Side chains at the interface of a minibinder and a PH domain-containing protein

The target is a PH domain-containing protein from Oceanospirillales, or possibly one domain of it, with this sequence: MMSDETTRHPDIEIYIKSRSLEQILAWLEQLSESLQAVETAGSTHHLSCIIKGQTIPVMIHERALGKAWTSLWFRSDATPWERDLDCAEEASRALDTQVRCIVSGWEDGDDPDEWWRIENGNTEKISWRTE

Our starting binder is an 82-residue minibinder: NELAKALREYFFLEGKRLREEMRKKGVMYADLYLFILANAAVEFYKNTGDAEKAVEIFERALEVMREEGPEAAMEELRRALQ

Backbone model:
């Protein structure tokens, strides 16, 4: 396995542009054997889903990085995706919208402003200051 | 602005260190929380010119995150920015 590489991510975190909570939940429902709301506190939603027999805690933050962006965080390595990018590509197709995820693993020398942007079947690396 | 850039680099470095510290204890933080803290502290500096206070705000919120978790840290951040 190449070192720059394909280590399965311990969690999956993606950012979804201009889609409602209802639309995102509909997609999660399609992915899941079961989806249960656990708790909501304002714009933060805690859920639990079951995918291929694995229980996965999920958090959604509406308007997480400004008005346009909703974060979706799968809090487990038991997801069907090896990398955030894999999930982001699937979400972009399913929700028909731009999705972003961070390129780096937050290691020394990594650039926290370096992101993948996925839209209309295209994936490109961008610099995104989330300020 | 070189100072704003240096502050942002410092804040991300310190956030990464906390994230790794907590991961070793089995506690996972979303990247979102680190972005919010760092960006808010840099924005405070950009709006006020007060770098010492920006550092104080960031470090206090980060310590609250270590001791009480990310939701408490977000509340401390909101309090400090009022």
């Amino acid at each position: 396995m190449m070192s720059d590489e394909t280590t399965r991510h311990p969690d999956i975190e993606i950012y979804i542009k201009s889609r409602s909570l209802e639309q995102i939940l509909a997609w999660l429902e399609q992915l899941s054997e079961s989806l249960q709301a656990v708790e909501t506190a304002g714009s933060t939603h805690h859920l639990s889903c079951i995918i291929k027999g694995q229980t996965i805690p999920v958090m959604i933050h509406e308007r997480a990085l400004g008005k346009a962006w909703t974060s979706l965080w799968f809090r487990s390595d038991a997801t069907p995706w090896e990398r955030d990018l894999d999930c982001a590509e699937e979400a972009s197709r399913a929700l028909d919208t731009q999705v972003r995820c961070i390129v780096s693993g937050w290691e020394d020398g990594d650039d926290p402003d370096e992101w993948w942007r996925i839209e209309n079947g295209n994936t490109e690396k961008i610099s995104w200051r989330t300020e | 602005n070189e100072l704003a850039k240096a502050l942002r680099e410092y804040f991300f470095l310190e956030g990464k260190r906390l994230r790794e510290e907590m991961r070793k204890k089995g506690v996972m933080y979303a990247d979102l929380y680190l972005f919010i803290l760092a960006n808010a502290a840099v924005e405070f500096y950009k709006n006020t010119g007060d770098a010492e206070k920006a550092v104080e705000i960031f470090e206090r919120a980060l310590e609250v995150m270590r001791e009480e978790g990310p939701e408490a840290a977000m509340e401390e951040l909101r309090r400090a920015l009022q």

The target's site combines strand residues, including Glu13, Tyr15, Trp73 and Ile102, with a short helix bearing Trp106 and loops rich in acidic side chains. The binder meets it with helix 1, helix 2 and the loop between them. All structures and outcomes here come from computation rather than experiment. Each candidate makes substitutions in the best binder so far, the parent sequence, and is compared with it.

1. Q: After Met28Lys/Tyr29Ile, does the binder attach to the target better? A: No, it is predicted to attach far less well. In the parent's loop, Met28 rests against the target's Asp11, Trp73 and Arg75, while Tyr29 only grazes Trp73. The candidate has no reliable pose. Losing methionine's nonpolar packing may be responsible, but the two substitutions are not separated here.

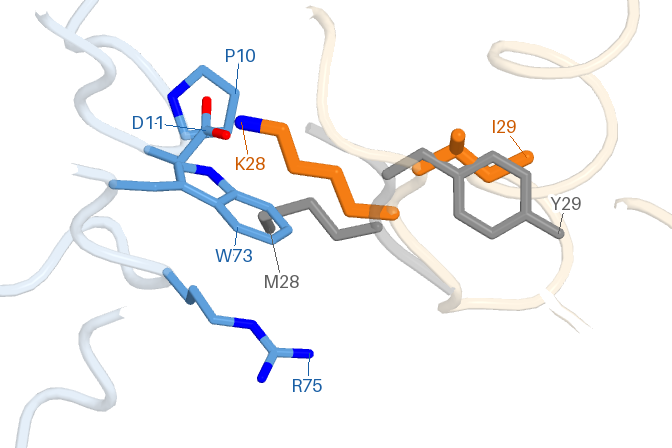
Met28Lys/Tyr29Ile is laid onto the parent's pose, with old side chains gray, new ones orange, and target Pro10, Asp11, Trp73 and Arg75 blue. These views use one predicted model apiece and draw its polar contacts as dashes; the description keeps to bonds found in a majority of the models.

2. Q: Could Arg8His/Asp31Val give the binder a tighter hold? A: No, the predicted hold is much looser. The parent's Arg8, in helix 1, forms a salt bridge with target Asp113. Its Asp31, in helix 2, hydrogen-bonds to target Trp106, though it also lies near the like charge of target Glu13. The candidate cannot be placed with confidence, and either substitution could be at fault.

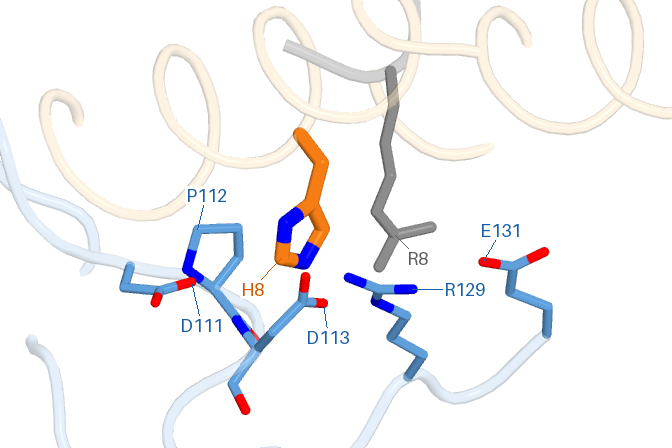
Arg8His is overlaid on the parent's pose near target Asp113, Arg129 and Glu131.

3. Q: How does Phe12Asp alter the interaction with the target? A: The modelled interaction is greatly diminished. Phe12, in the binder's helix 1, lies against target Trp106 and Pro112, and with aspartate there no convincing pose emerges. A short, charged side chain is probably a poor replacement for a ring that covers nonpolar surface.

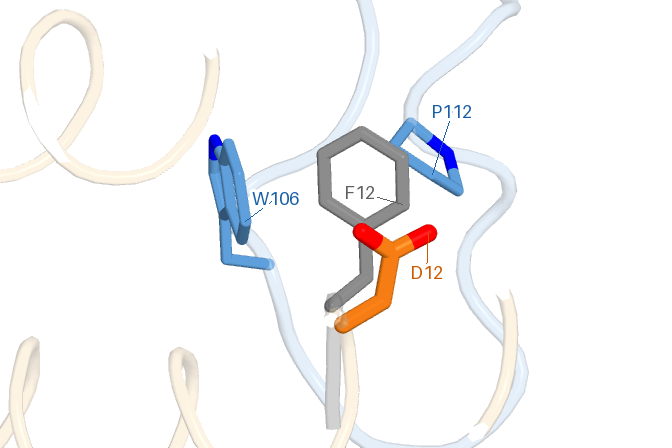
Phe12Asp is overlaid on the parent's pose beside target Trp106 and Pro112.

4. Q: Up, down or flat: binding after Phe35Ile/Asn39Ile? A: Sharply down, in the prediction. On the binder's helix 2, Phe35 nestles among target Ile102, Trp106, Pro112 and Trp115, while Asn39 hydrogen-bonds to target Thr130. The candidate's placement is uncertain. Isoleucine offers neither the ring's reach nor the amide's hydrogen bonding, and we cannot tell which matters more.

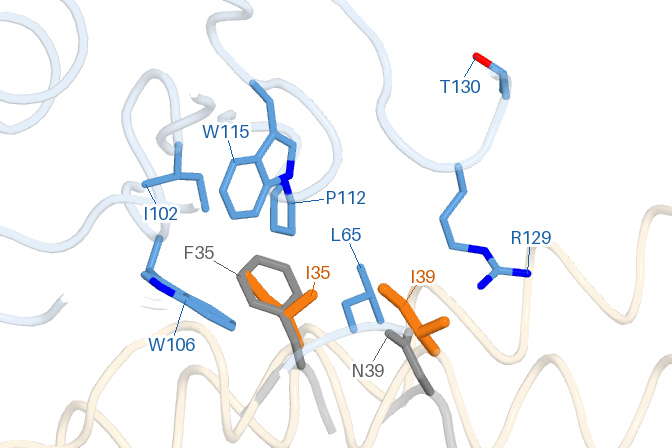
Phe35Ile/Asn39Ile is shown with target Ile102, Trp106, Pro112, Trp115 and Thr130.

5. Q: Does Tyr29Ile/Asp31Pro enhance binding? A: Yes, predicted binding is greatly enhanced, and this becomes the parent sequence. The binder's Ile29, like the tyrosine, only brushes target Trp73. Pro31 gives up aspartate's hydrogen bonds but fits against target Glu13, Trp73 and Trp106, and binder Tyr33 now meets target Met59. Removing a negative charge beside Glu13 plausibly helps, although neither substitution is tested alone.

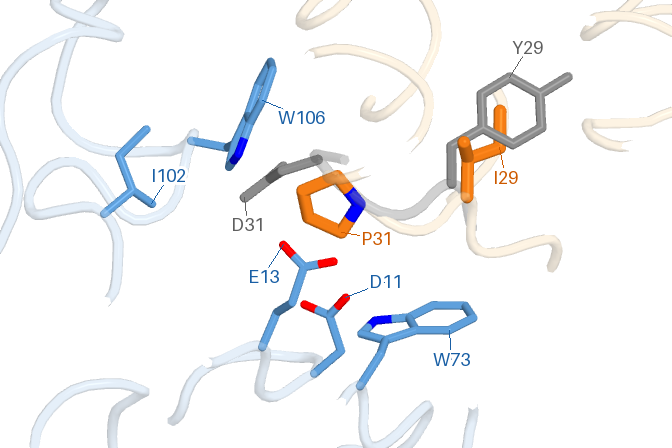
Tyr29Ile/Asp31Pro is shown with target Glu13, Trp73 and Trp106.

6. Q: With Ala30Ile, does the binder become less sticky toward the target? A: Yes, it is predicted to be far less sticky. Ala30, in the binder's loop, sits against target Trp73. Isoleucine leaves no dependable pose, which suggests that a bulky, branched side chain fits poorly here.

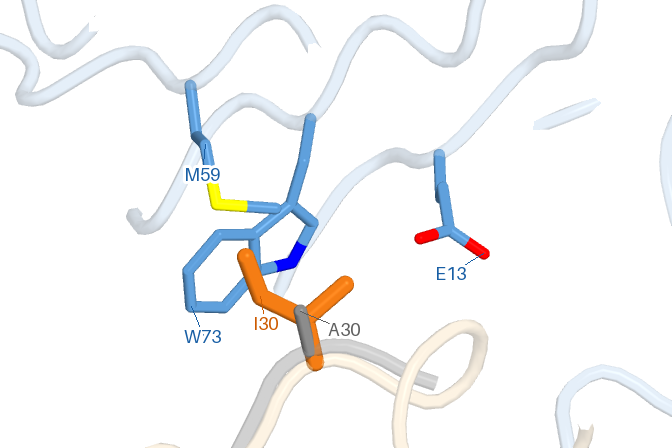
Ala30Ile is overlaid on the parent's pose near target Glu13, Met59 and Trp73.

7. Q: Would you say the binder attaches better after Leu32Gly? A: No, its computed attachment is far weaker. Leu32, early in the binder's helix 2, contacts target Tyr15, His61, Ala64 and Leu65. Glycine keeps the backbone hydrogen bond to target Glu13 but loses all that packing, and the pose shifts. This patch appears to need a hydrophobic side chain to cover it.

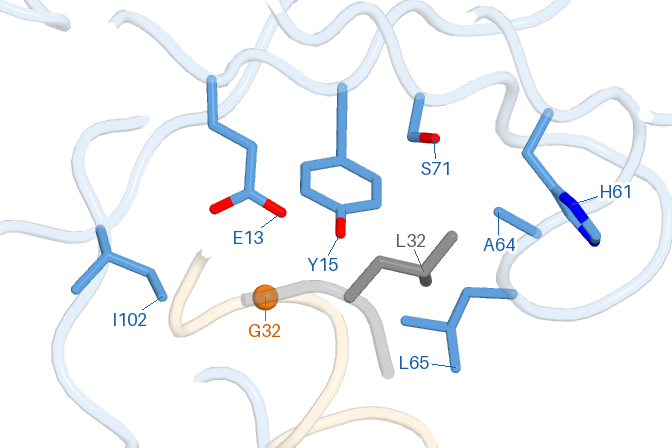
Leu32Gly is shown with target Glu13, Tyr15, His61, Ala64 and Leu65.

8. Q: Could Pro31Trp tighten the binder's hold? A: Yes, a tighter hold is predicted, and Trp31 joins the parent sequence. It stays against target Glu13, adds a backbone hydrogen bond to it, and trades target Trp73 and Trp106 for Ile102 and Gly105. Binder Phe12 and Lys16 also gain contact with target Ser104. Both the broad ring and the backbone NH, which proline lacks, may contribute.

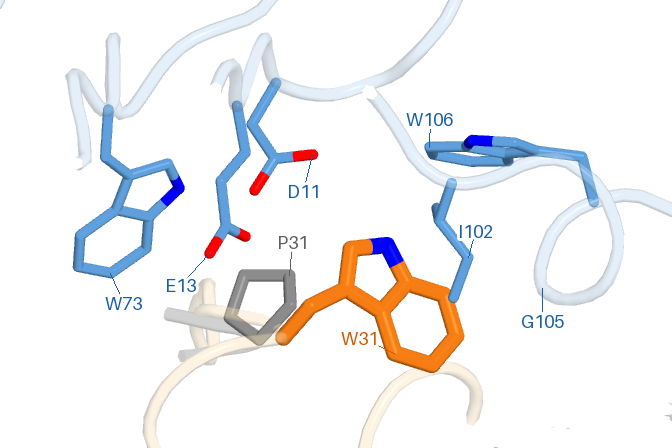
Pro31Trp is shown with target Glu13, Trp73, Ile102, Gly105 and Trp106.

9. Q: What does Leu32Glu/Asn39Glu do to the interaction? A: The predicted interaction is greatly diminished. The binder's Glu32 gains hydrogen bonds to target His61 and Ser71, but loses packing against Tyr15 and Leu65 and brings a like charge near Glu13. Binder Glu39 loses asparagine's contacts with target Thr130 and Glu131. The new bonds apparently cannot offset the pair's combined costs.

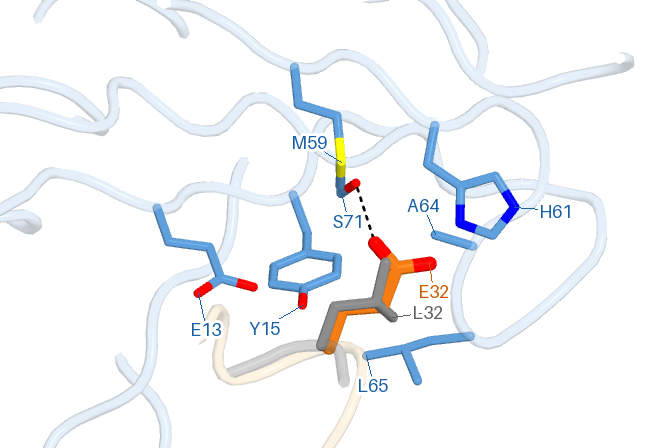
Leu32Glu is shown with target Glu13, Tyr15, His61 and Ser71.

10. Q: Does binding go up, go down or stay flat after Trp31Val? A: Down, by a large computed margin. Valine keeps the backbone bond to target Glu13 and still touches Ile102, but meets Trp115 instead of Gly105. The pose shifts, and binder Phe12 and Lys16 lose target Ser104. Being hydrophobic seems insufficient here, and tryptophan's size may help position the binder.

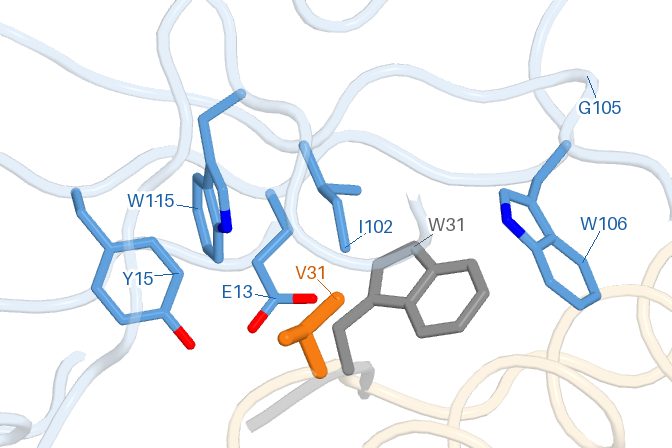
Trp31Val is shown with target Glu13, Ile102, Gly105 and Trp115.

11. Q: Does Lys16Ala enhance binding? A: No, it reduces predicted binding. From the binder's helix 1, Lys16 hydrogen-bonds to the target backbone at Ser104 and Glu107 and leans on Gly105. Alanine merely touches target Trp106, and binder Phe12 loses some packing too. Lysine's long reach to backbone oxygens probably steadies this side of the interface.

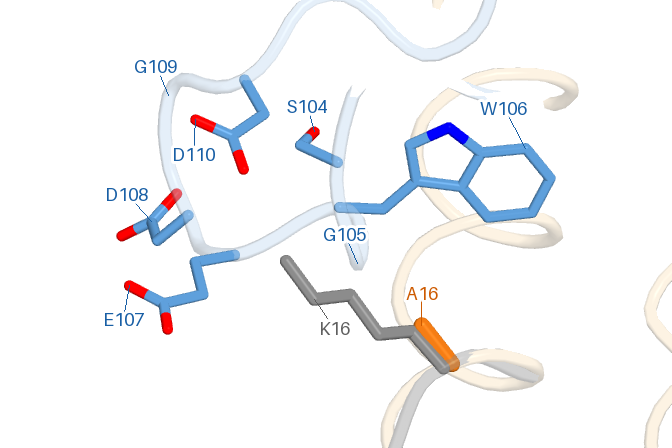
Lys16Ala is shown with target Ser104, Gly105, Trp106 and Glu107.

12. Q: Is the binder less sticky with Trp31Phe/Asn39Trp? A: Yes, it is expected to be much less sticky. The pair shrinks the ring lying against target Glu13, Ile102 and Gly105, and replaces the amide bonded to target Thr130 with a bulky indole. With no trustworthy pose, contacts cannot tell us which substitution does the damage.

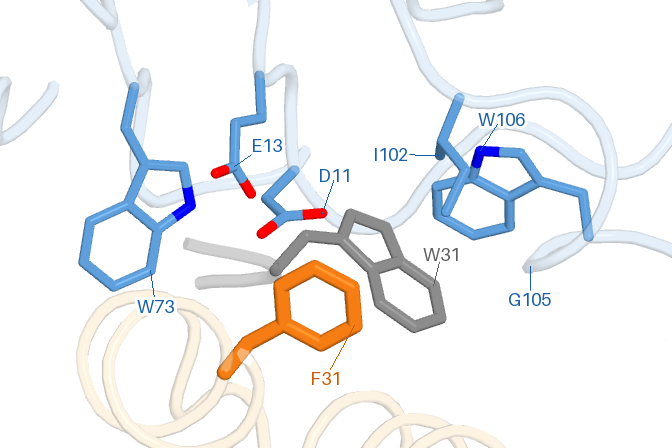
Trp31Phe is overlaid on the parent's pose near target Glu13, Ile102 and Gly105.

13. Q: After Ala30Lys, does the binder attach better than before? A: No, it attaches far less well in the model. The lysine keeps contact with target Trp73 and forms salt bridges with Asp11 and Glu13, but the binder adopts a different pose. Complementary charges may be worth little when the longer side chain disrupts the wider fit.

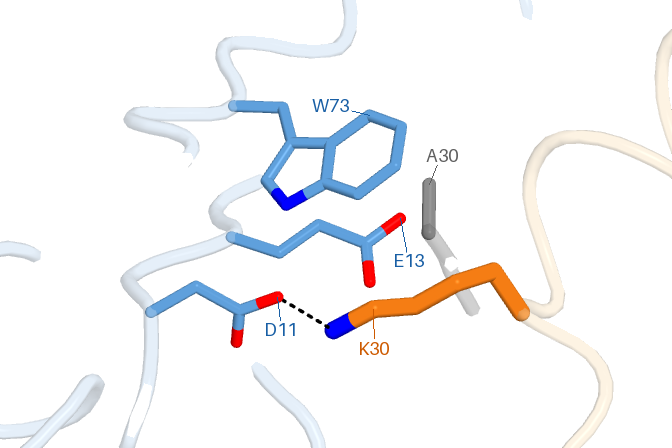
Ala30Lys is shown with target Asp11, Glu13 and Trp73.

14. Q: Could Ala30Tyr give a tighter hold? A: No, the modelled hold is far looser. Tyrosine reaches beyond target Trp73 to Glu13 and Met59, and hydrogen-bonds to Ser71. Meanwhile, binder Lys16 loses its bond to target Ser104, and binder Tyr33 loses target His61. The local gains seem to come at the expense of contacts elsewhere.

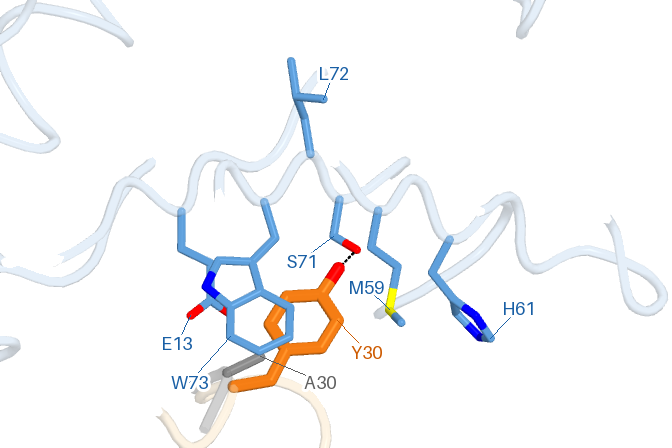
Ala30Tyr is shown with target Glu13, Met59, Ser71 and Trp73.

15. Q: How does Ala30Met change the interaction? A: The computed interaction is greatly diminished. Methionine touches target Glu13, Met59 and Trp73, yet the pose shifts and binder Lys16 loses target Ser104 and Gly105. Branched, charged, aromatic and flexible replacements all fare poorly, so alanine's small size is probably what matters.

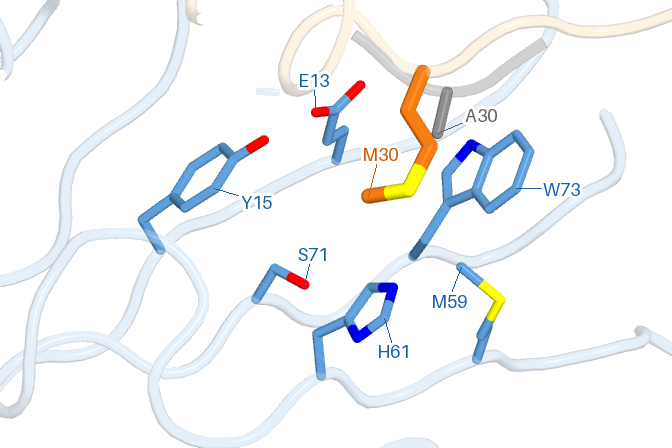
Ala30Met is shown with target Glu13, Met59 and Trp73.

16. Q: Up, down or flat: binding after Phe12Leu? A: Down, as modelled. The parent's Phe12 spans target Ile102, Ser104, Asp110 and Pro112, whereas leucine reaches only Pro112. Binder Lys16 also loses its bonds to the target backbone at Ser104 and Glu107. Together with Phe12Asp, this suggests that the position needs a broad nonpolar face.

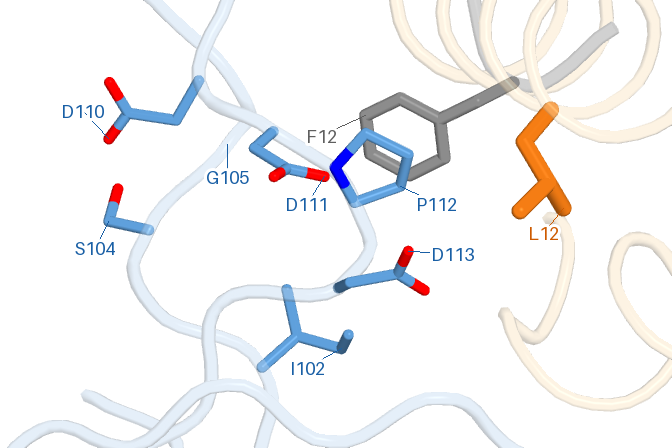
Phe12Leu is shown with target Ile102, Ser104, Asp110 and Pro112.

17. Q: Does Ala38Lys enhance binding? A: Yes, it enhances predicted binding, and the substitution is kept. Ala38, in the binder's helix 2, makes no lasting contact with the target. Lysine lies along target Pro112 and forms a salt bridge with Glu131, while binder Phe35 gains target Leu65. There appears to be room here for a long side chain to reach an opposite charge.

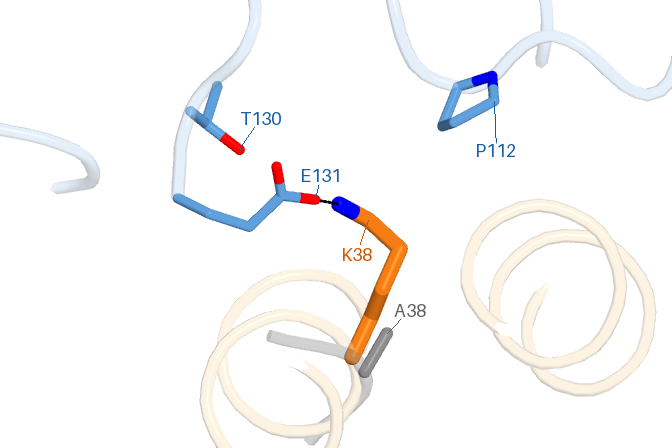
Ala38Lys is shown with target Pro112, Thr130 and Glu131.

The best design overall is candidate 17, which carries Tyr29Ile/Asp31Trp/Ala38Lys relative to the start and is predicted to bind far better, with a confidently modelled interface: NELAKALREYFFLEGKRLREEMRKKGVMIAWLYLFILKNAAVEFYKNTGDAEKAVEIFERALEVMREEGPEAAMEELRRALQ

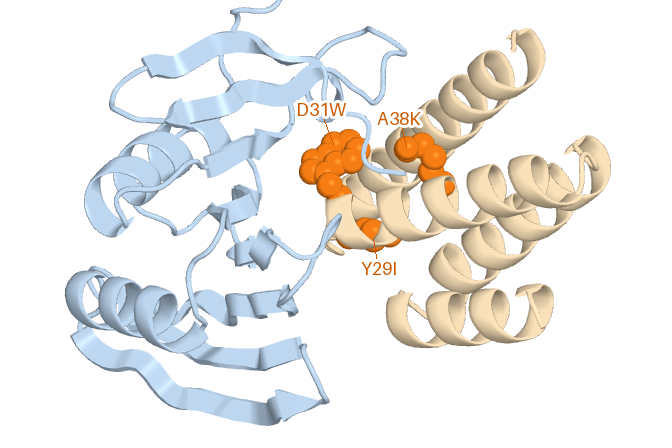
The final complex shows the target in pale blue and the binder in pale orange, with the Tyr29Ile/Asp31Trp/Ala38Lys side chains as orange spheres.

So what does this target want? The predictions favor large nonpolar side chains at the heart of the binder's interface: Phe12 and Phe35 against target Ile102 and Pro112, Trp31 against target Ile102 and Gly105, and Leu32 on the patch around target Tyr15. The backbones of binder residues 31 and 32 bond to target Glu13, and a small Ala30 fits beside target Trp73. Around this center, they favor binder Lys16 bonding to the target backbone and binder Lys38 pairing with target Glu131. The binder's Arg8 and Asn39 add polar contacts, though neither is tested alone.

The predictions argue against enlarging binder position 30, shrinking the side chains at 12, 16, 31 or 32, and, more tentatively, placing an acid near target Glu13. They favor a new contact when the rest of the binder can stay in place.